# Editing an antibody against a FeoA-like domain

The target is a bacterial protein containing a FeoA-like domain, a small fold associated with ferrous iron transport.

Target sequence: MYGKPKTLADLPELGFAIIRGSPGDAPLQARLRELGLCAGTDVEFERRAPLGDPMVVRFRGTRLCLRRAEAALIEVDPADEA

The site spans several strands, their neighboring loops and part of a helix. The binder is an antibody Fv, made of heavy and light variable domains.

Starting design: VH: QVQLVQSGAEVKKPGASVKVSCKASGYTFTSYSMHWVRQAPGQGLEYMGWINPKRGETNYAQKFQGRVTMTRDTSISTVYMEVRRLRSDDTAVYYCATSLSVGLVWGQGTLVTVSS VL: DIVMTQSPSSLSASVGDRVTITCRASQNLINMLHWYQHEPGKAPKLLIYAVDNLEGGVTSRFSGSGSGTDFTLTISTLQPEDFATYYCLQNFRLPFTFGGGTKVDIK

Folding the sequences together gives this model.
């Protein structure tokens, strides 16, 4: 219920969210910040690869393939539910 | 040259509604969500929420849930932000902003004055 | 929410003065701290992004420094056009939060 924050790994297929934050200073997170990953940036989950991992996300007009563990490091604000 | 142009100042009475527009140009309107921020007199800036212009989806900051509605018209690259049941403490300059890069691009602001 | 504490809230200075404004965050922002100049009735203008990167078209009189939770904006030689209100903004984590602002007035 009010457990863990939602992450990019939690988005449903074809889901949309806004980056809430990506805490940490690992090389992946630093690279994502260089590509424009910052709070307020749009992301879309397009689909999982045929084997269920990695995930394909759209990010500043670019498709990125992320392992589920990598996507779990990226916090998101999903759209408000109706 | 990216530009966000907002509608003009409004004077409203308590209990009324106000709808502020923000027209975007210089970038692909549907590719970037629009954020709304306000500043009450003598106070800091306060985040209100966002709208995705492509999908029409929104997220409102907790303080504004139930009183704020954001919409858009993609044919004229414009987002709208409406505050209902206005109170005197809703008097503020309201800004639209978009996150095209690491920084925000802002509109010029719209003063909404709520007075008896 | 990440609390941004900006100081001073106002200052008076003369043309030619060196001005220093500080911003402290309640959490480590890494480098996701930005500085804006603002005049009433106008859009806030980005001066410095990611702590110390000068935005294109902004005079080199402006500089930024700091890391983590403590950040500084410096105006090396104050000019008449620099009398405005300055804000820090963090976009490390939503909601966006801002310092309370520093009004720089003519002495």
């Amino acid at each position: 219920m009010y457990g863990k924050p939602k992450t990019l790994a939690d988005l449903p297929e074809l889901g949309f969210a806004i980056i809430r934050g990506s805490p940490g200073d690992a090389p992946l997170q630093a690279r994502l910040r260089e590509l424009g990953l910052c709070a307020g940036t749009d992301v879309e989950f397009e689909r999982r690869a045929p084997l269920g991992d990695p995930m394909v996300v759209r990010f500043r007009g670019t498709r990125l393939c992320l392992r589920r563990a990598e996507a779990a490091l990226i916090e998101v604000d999903p759209a408000d539910e109706a | 040259q990216v530009q966000l142009v907002q509608s003009g100042a409004e004077v409203k009475k308590p209990g009324a509604s106000v709808k502020v527009s923000c027209k975007a140009s210089g970038y692909t309107f549907t590719s970037y969500s629009m954020h709304w921020v306000r500043q009450a007199p003598g106070q800091g800036l306060e985040y209100m929420g966002w709208i995705n212009p492509k999908r029409g989806e929104t997220n409102y900051a907790q303080k504004f849930q139930g009183r704020v509605t954001m919409t858009r018209d993609t044919s004229i690259s414009t987002v709208y932000m409406e505050v209902r049941r206005l109170r005197s403490d809703d008097t503020a300059v309201y800004y639209c902003a978009t996150s095209l890069s690491v920084g925000l691009v802002w509109g010029q602001g719209t003063l909404v004055t709520v007075s008896s | 929410d990440i609390v941004m504490t900006q100081s001073p809230s106002s200052l008076s200075a003369s043309v030619g003065d060196r001005v220093t404004i500080t911003c402290r965050a309640s959490q480590n922002l890494i480098n996701m701290l930005h500085w804006y100049q603002h005049e009433p009735g106008k859009a806030p203008k980005l001066l410095i992004y990611a702590v110390d990167n000068l935005e294109g078209g902004v005079t080199s009189r402006f500089s930024g420094s700091g890391s983590g939770t403590d950040f500084t904006l410096t105006i090396s030689t104050l000019q008449p056009e620099d009398f405005a209100t300055y804000y820090c903004l963090q976009n490390f984590r939503l909601p966006f939060t801002f310092g309370g602002g520093t009004k720089v007035d003519i002495k």

Binder residues carry the prefix H: or L:, and unprefixed residues belong to the target. Numbering runs sequentially along each chain and follows no antibody scheme. All structures and binding effects here are computed, not measured, and may be mistaken.

Initially, CDR-H1 meets Gly40 and Asp42, CDR-H2 covers Phe16, Ile18 and the stretch from Asp77 to Asp80, and CDR-H3 holds Arg60. CDR-L1 lies against Asp25, Arg33 and Cys38, while CDR-L3 sits around Arg20 and Ala39. Each step edits the baseline, the best design so far.

## Step 1: L:M32L + L:L94A

If the binder acquires L:M32L + L:L94A, the complex is predicted to be far less stable. In the baseline, L:Met32 rests against Arg33 and Cys38. L:Leu94 hydrogen-bonds to Arg20 through its backbone and packs against Arg20 and Ala39. The variant has no reliable modelled pose, and this step alone cannot separate the two edits.

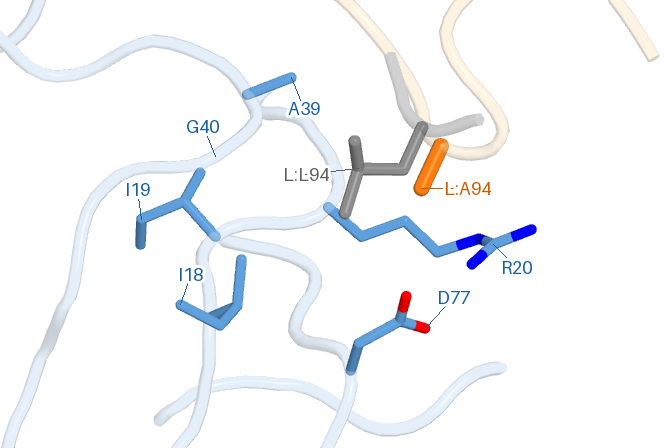
L:L94A near Arg20, Ala39 and Asp77, overlaid on the earlier pose, with the old side chain gray, the new one orange and target residues blue. The close-ups each come from a single predicted structure, whose polar contacts are dashed; the description keeps to bonds found in a majority of the models.

## Step 2: L:L94A

When L:L94A alone enters the baseline, predicted binding declines sharply. Again no dependable pose emerges, so this edit suffices for a loss like that in step 1. Alanine keeps the backbone groups that bond to Arg20, which suggests that leucine's nonpolar bulk is what seats the loop.

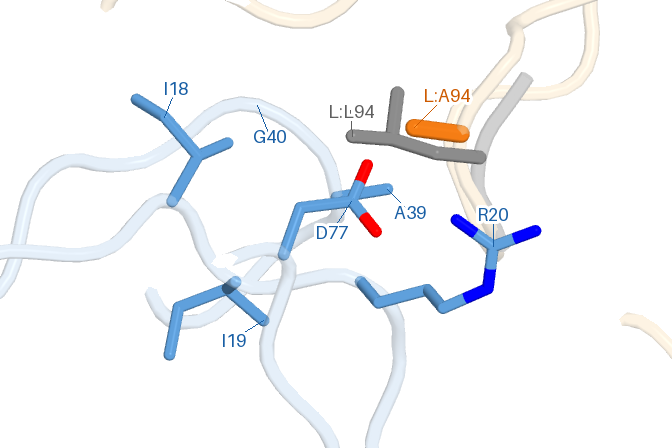
L:L94A overlaid on the earlier pose, beside Arg20, Ala39 and Gly40.

## Step 3: H:S31R

The binder with H:S31R is expected to fall far short of the baseline. H:Ser31 only grazes Asp42, and the variant cannot be placed with confidence. A long, charged side chain may be hard to fit here, but the contacts do not explain the loss.

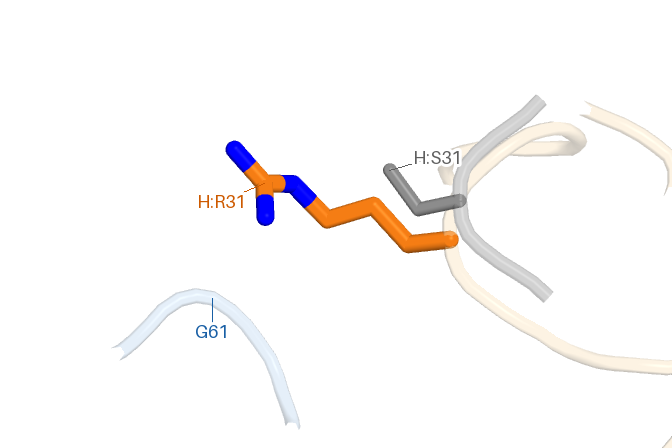
H:S31R near Gly61, overlaid on the earlier pose.

## Step 4: L:P95S

Consider L:P95S. Relative to the baseline, predicted affinity is greatly lowered. L:Pro95 hardly reaches Arg20, yet no convincing pose survives its replacement. Proline restricts the backbone, so it may hold neighboring L:Leu94 in position.

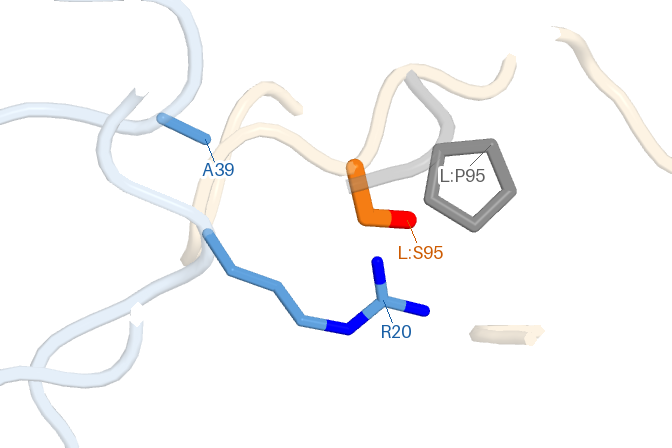
L:P95S overlaid on the earlier pose, near Arg20 and Ala39.

## Step 5: L:R93S

For L:R93S, the predicted affinity is improved. L:Arg93 forms a salt bridge with Glu75, but also presses its positive charge close to Arg20. Serine gives up the bridge and only brushes Arg20, Gly21 and Ala39. Relieving the repulsion appears to be worth more than the ion pair. This design becomes the baseline.

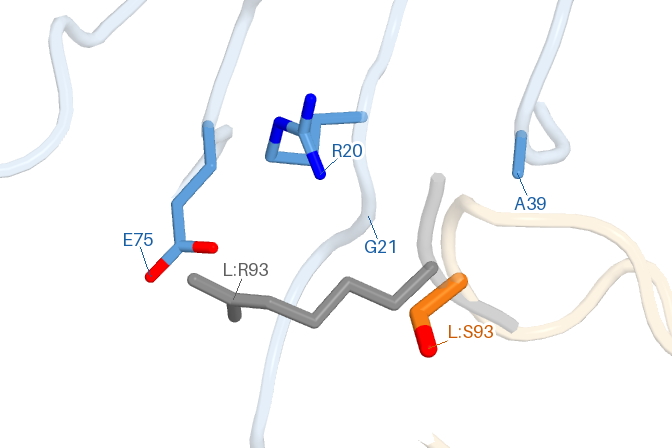
L:R93S with Arg20, Gly21, Ala39 and Glu75.

## Step 6: H:S101I + L:L94A

With H:S101I + L:L94A, the complex is expected to be much less stable. H:Ser101 bonds to Arg60 through its backbone in the baseline, and L:Leu94 holds Arg20. The variant lacks a trustworthy pose. Since L:L94A does this by itself in step 2, we learn little about the isoleucine.

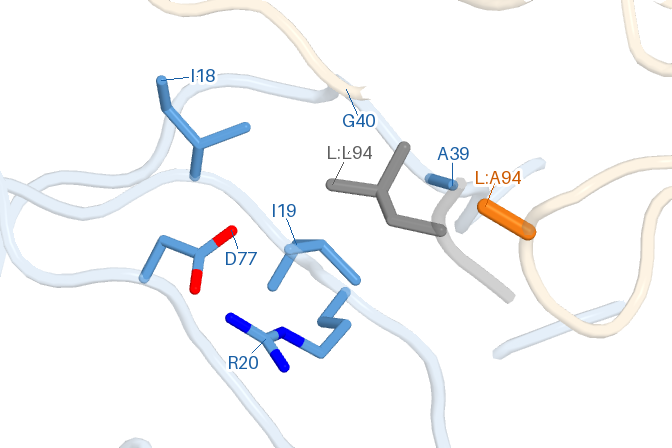
L:L94A among Ile18, Arg20, Ala39 and Asp77.

## Step 7: H:E57L + L:I30K

Introducing H:E57L + L:I30K improves predicted binding. L:Ile30 merely lies against Asp25, whereas lysine forms a salt bridge with it and packs against Arg33. H:Leu57 keeps the glutamate's contact with Ala79 while removing a negative charge from an acidic neighborhood. L:Phe92 also settles against Pro23. Either edit could account for the gain, and both are carried forward.

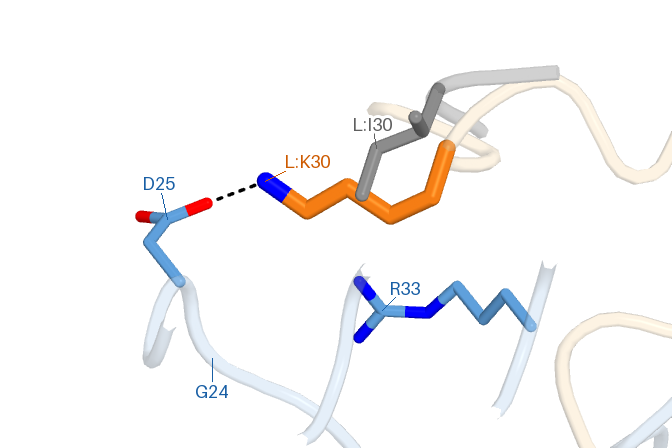
L:I30K with Gly24, Asp25 and Arg33.

## Step 8: H:H35F + L:M32L

The binder carrying H:H35F + L:M32L is predicted to outbind the baseline. H:Phe35 loses histidine's hydrogen bond to the Gly40 backbone but still covers that residue. Glycine has no side chain, leaving a surface that may suit a flat, nonpolar ring. L:Leu32 retains methionine's contacts with Arg33 and Cys38, and H:Lys54 gains a salt bridge to Glu44. Both edits stay, their separate contributions unknown.

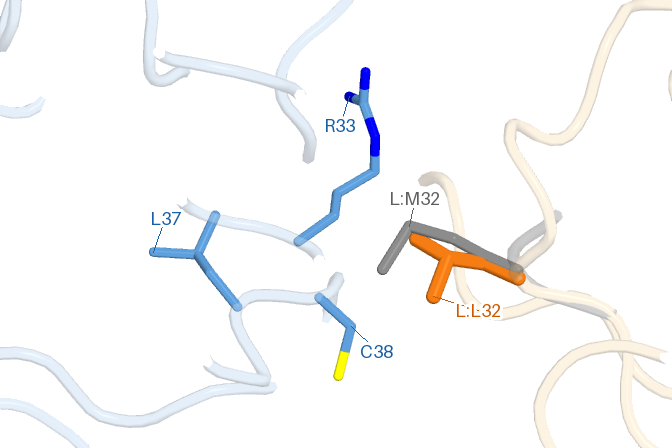
L:M32L with Arg33, Leu37 and Cys38.

## Step 9: H:F35P + L:L32V

Take H:F35P + L:L32V. Predicted affinity is lower than the baseline's. Proline makes no lasting contact where phenylalanine covers Gly40, and the shorter valine scarcely reaches Arg33 and Cys38. H:Ser99 also loses a hydrogen bond to Arg60. Both replacements seem too small to fill their space, so the baseline stands.

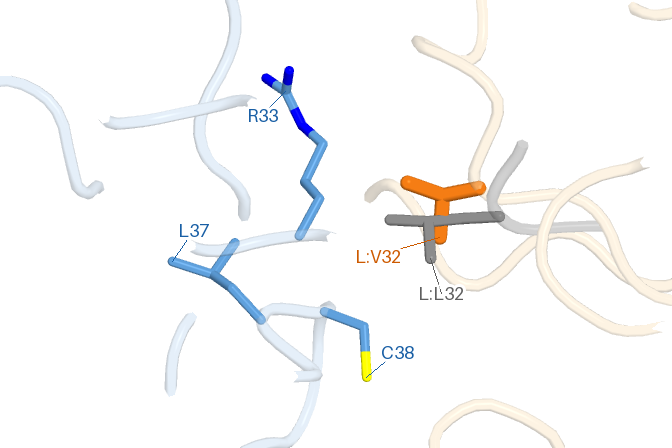
L:L32V beside Arg33, Leu37 and Cys38.

## Step 10: H:F35N + H:W50F + H:S99T

For H:F35N + H:W50F + H:S99T, computed affinity is severely compromised. H:Trp50 spans Phe16, Ile18, Pro78 and Ala79, and both touches and hydrogen-bonds to Asp77. Phenylalanine, smaller and without the indole NH, packs against Gly40 instead. H:Asn35 falls out of regular contact, and H:Thr99 loses serine's bonds to Arg60.

The pose shifts: H:Ser33 trades Asp42 for the Gly40 backbone, H:Asn52 leaves Phe16, and H:Tyr32 picks up Arg60. The new contacts apparently do not compensate, though no single edit can be blamed.

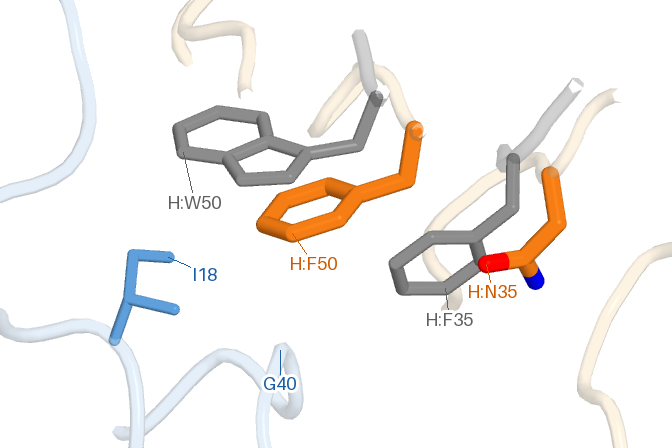
H:W50F + H:F35N near Ile18 and Gly40, with the old binder overlaid on the new pose.

## Step 11: H:L57F + L:L94I

Should the binder acquire H:L57F + L:L94I, the modelled complex is less stable. H:Phe57 adds Phe16 to its Ala79 contact. L:Ile94 stays against Arg20 and Asp77, but loses leucine's packing with Ala39 and part of the backbone bonding to Arg20. A backbone bond from H:Ser99 to Arg60 also goes. Isoleucine branches closer to the main chain and may fit less well, although the edit is not isolated.

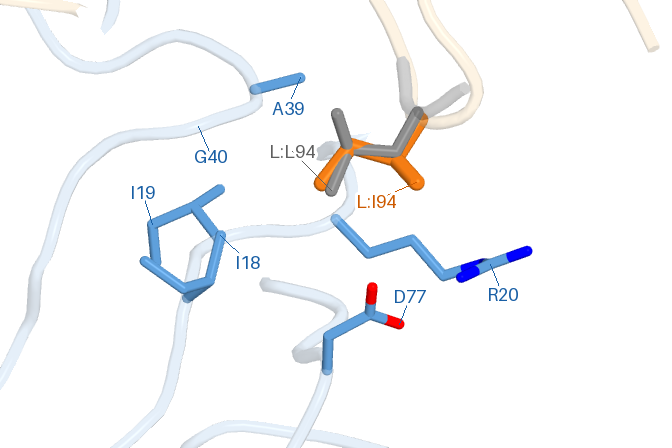
L:L94I with Arg20, Ala39 and Asp77.

## Step 12: H:N52D + L:L94F

When H:N52D + L:L94F is introduced, predicted binding declines. L:Phe94 keeps leucine's contacts and adds Gly40. H:Asp52 remains against Phe16 but loses asparagine's hydrogen bond to Asp42, setting one acid near another. Nearby, H:Lys54 lets go of Glu44 and H:Arg55 of the Leu14 backbone. The losses cluster in CDR-H2, making the aspartate the likelier cause without clearing the phenylalanine.

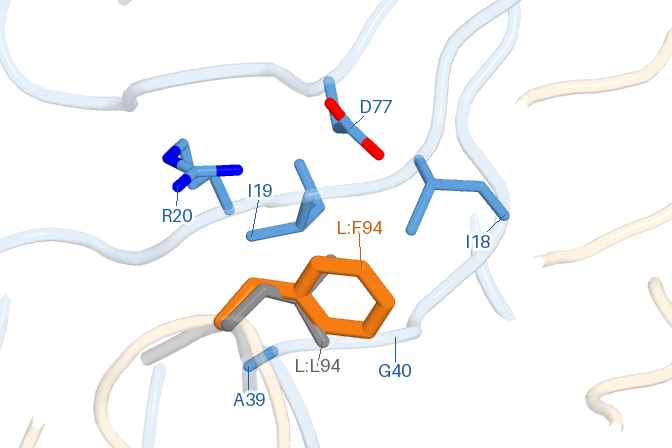
L:L94F with Arg20, Ala39, Gly40 and Asp77.

## Step 13: L:L94D

The binder with L:L94D is predicted to underperform the baseline by a wide margin, and yields no credible pose. An acid might seem a good partner for Arg20, but L:Leu94 also packs against Ala39 and Asp77. Aspartate would probably bury a charge beside another acid while giving up nonpolar bulk.

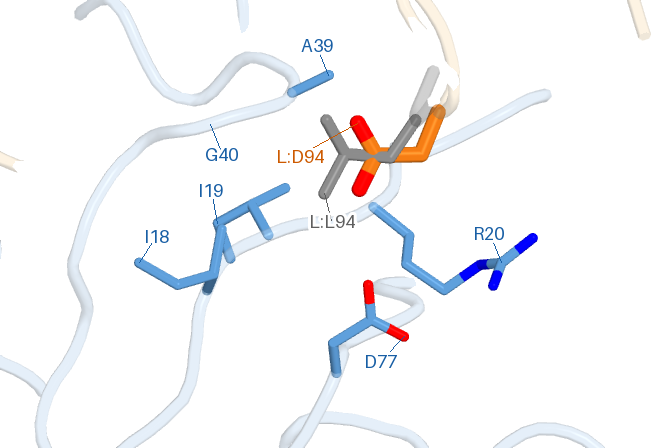
L:L94D near Arg20, Ala39 and Asp77.

## Step 14: L:F92L + L:S93L + L:F96Y

Consider L:F92L + L:S93L + L:F96Y. Predicted affinity rises above the baseline's. L:Phe92 and L:Ser93 only skim the target at this stage. In their place, L:Leu92 packs against Pro23, and L:Leu93 against Arg20, Gly21 and Pro23, adding surface without restoring the charge removed in step 5.

L:Tyr96 keeps phenylalanine's contact with Ala39 and adds a hydrogen bond to its backbone, plausibly through the new hydroxyl. Packing against Gly40 passes from this position to L:Leu94, while L:Leu32 slips off Cys38. The three edits share the credit and enter the baseline together.

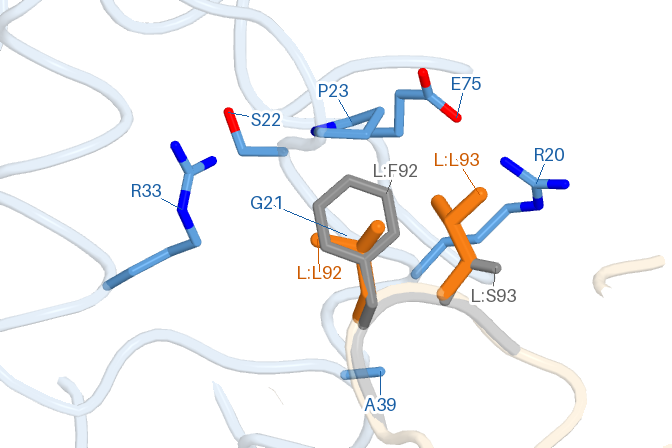
L:F92L + L:S93L with Arg20, Gly21, Ser22 and Pro23.

## Step 15: H:F35W + H:L100D

With H:F35W + H:L100D, expected affinity is badly compromised. H:Trp35 reaches Ile18 as well as Gly40, but H:Asp100 loses leucine's backbone bond to Arg60, despite offering the opposite charge. H:Ser99 loses its backbone bond there too, H:Arg55 comes off Phe16, and H:Gln65 releases Asp80. New packing by H:Tyr32 on Arg60 and H:Ser33 on Ile18 seems insufficient. The larger ring, the acid or both may disturb the heavy chain's fit.

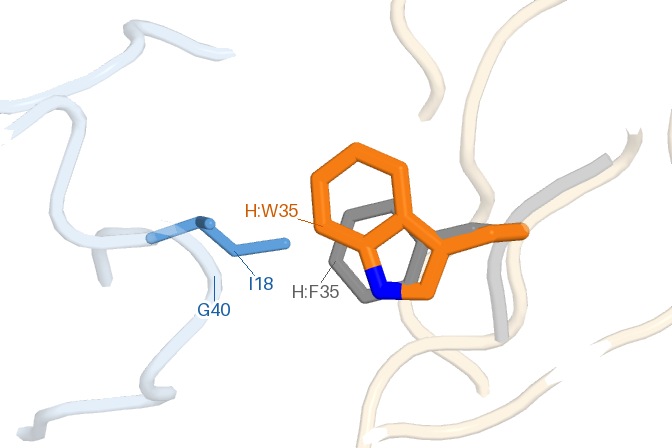
H:F35W with Ile18 and Gly40.

## Step 16: H:S101D + L:N91V + L:Y96T

Given H:S101D + L:N91V + L:Y96T, the complex is predicted to be far less stable. H:Asp101 keeps the backbone bond to Arg60 without gaining a salt bridge, and L:Val91 preserves the contacts with Cys38 and Ala39. The clearest local change is at L:Thr96, too short to reproduce tyrosine's packing and bond with Ala39.

Although L:Leu32 regains Cys38, H:Asn52 loses Asp42, L:Leu94 loses Gly40, and H:Ser99 loses its backbone bond to Arg60. Removing the ring is a plausible cause, but is not tested alone.

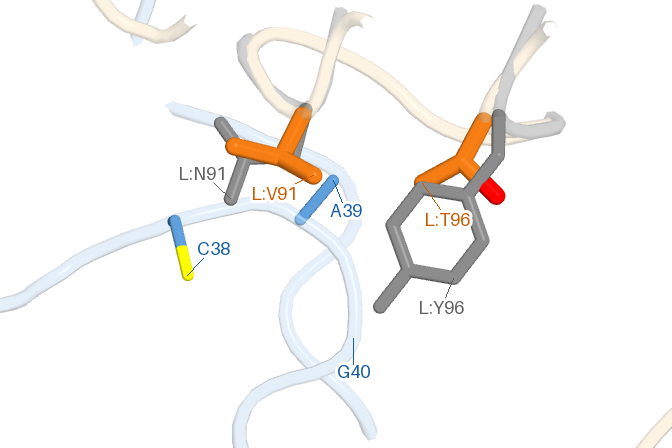
L:N91V + L:Y96T with Cys38, Ala39 and Gly40.

## Step 17: H:S33D

Introducing H:S33D makes predicted binding decline steeply. H:Ser33 hydrogen-bonds to Asp42 through both backbone and side chain. The variant has no reliable pose, probably because a hydroxyl donor gives way to a carboxylate that repels Asp42.

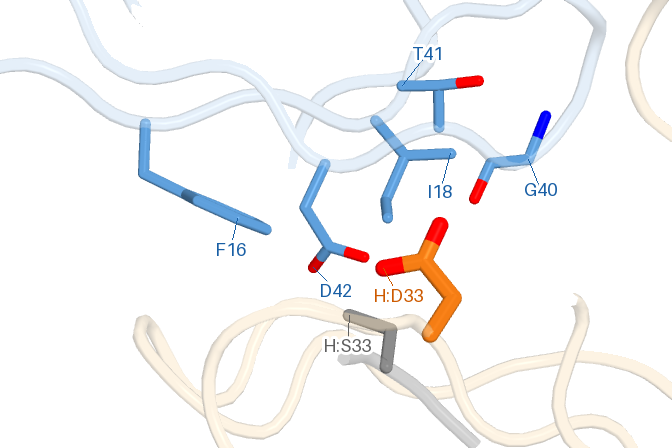
H:S33D overlaid on the earlier pose, near Ile18, Gly40 and Asp42.

## Step 18: H:S33V + H:N59L

The binder bearing H:S33V + H:N59L is expected to trail the baseline by far. H:Val33 packs against Ile18 but abandons the bonds to Asp42. H:Leu59 rests against Asp77, losing asparagine's bonds to Asp80 and the Pro78 backbone. H:Thr58 and H:Tyr60 also release Asp80, and H:Lys54 releases Glu44, while H:Leu57 gains contact with Glu81. Nonpolar packing seems a poor exchange for these polar networks.

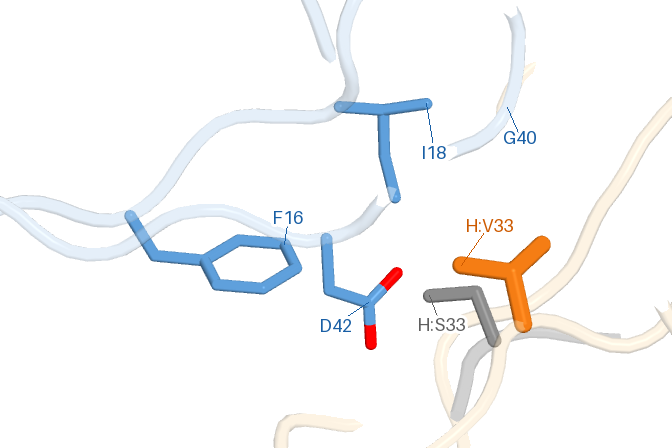
H:S33V with Phe16, Ile18, Gly40 and Asp42.

## The resulting design

The best design is the one from step 14. It differs from the start by H:H35F + H:E57L + L:I30K + L:M32L + L:F92L + L:R93L + L:F96Y. It is predicted to bind far better than the starting antibody, with a confidently modelled interface.

Final design: VH: QVQLVQSGAEVKKPGASVKVSCKASGYTFTSYSMFWVRQAPGQGLEYMGWINPKRGLTNYAQKFQGRVTMTRDTSISTVYMEVRRLRSDDTAVYYCATSLSVGLVWGQGTLVTVSS VL: DIVMTQSPSSLSASVGDRVTITCRASQNLKNLLHWYQHEPGKAPKLLIYAVDNLEGGVTSRFSGSGSGTDFTLTISTLQPEDFATYYCLQNLLLPYTFGGGTKVDIK

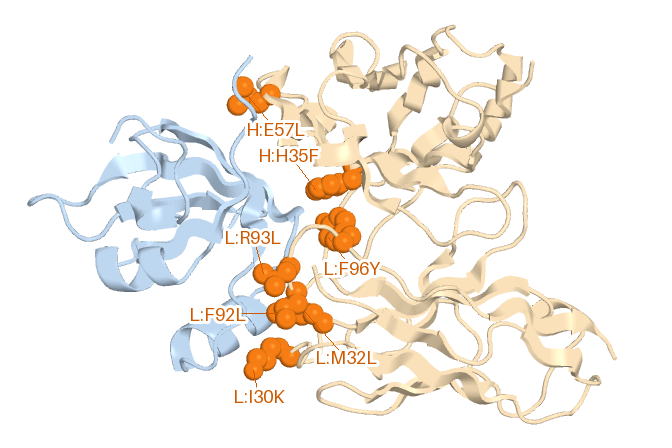
The whole final complex, with the target pale blue, the binder pale orange and side chains that differ from the start as orange spheres.

## What this target wants from a binder

Around Arg20 and Ala39, the predictions favor a largely nonpolar CDR-L3. L:Leu94 is central, offering backbone hydrogen bonds and a bulky side chain, with L:Pro95 probably supporting its shape. Position L:93 does better uncharged than as arginine. Leucines at L:92 and L:93 are favored together with L:Tyr96, which bonds to the Ala39 backbone.

On the heavy chain, the favored arrangement places neutral hydrogen-bond donors against the target's acids: H:Ser33 and H:Asn52 at Asp42, H:Trp50 at Asp77 and H:Asn59 at Asp80. H:Trp50 also covers Phe16 and Ile18, and the CDR-H3 backbone holds Arg60. Positive charges find partners in L:Lys30 with Asp25, and H:Lys54 and H:Arg55 with Glu44. H:Phe35 over Gly40, H:Leu57 on Ala79 and L:Leu32 against Arg33 complete the packing, though these, like L:Lys30, are supported only in combination.

The predictions argue most directly against alanine or aspartate at L:94, aspartate at H:33, arginine at H:31 and serine at L:95. More broadly, they disfavor setting like charges together or trading established hydrogen-bond networks for extra packing.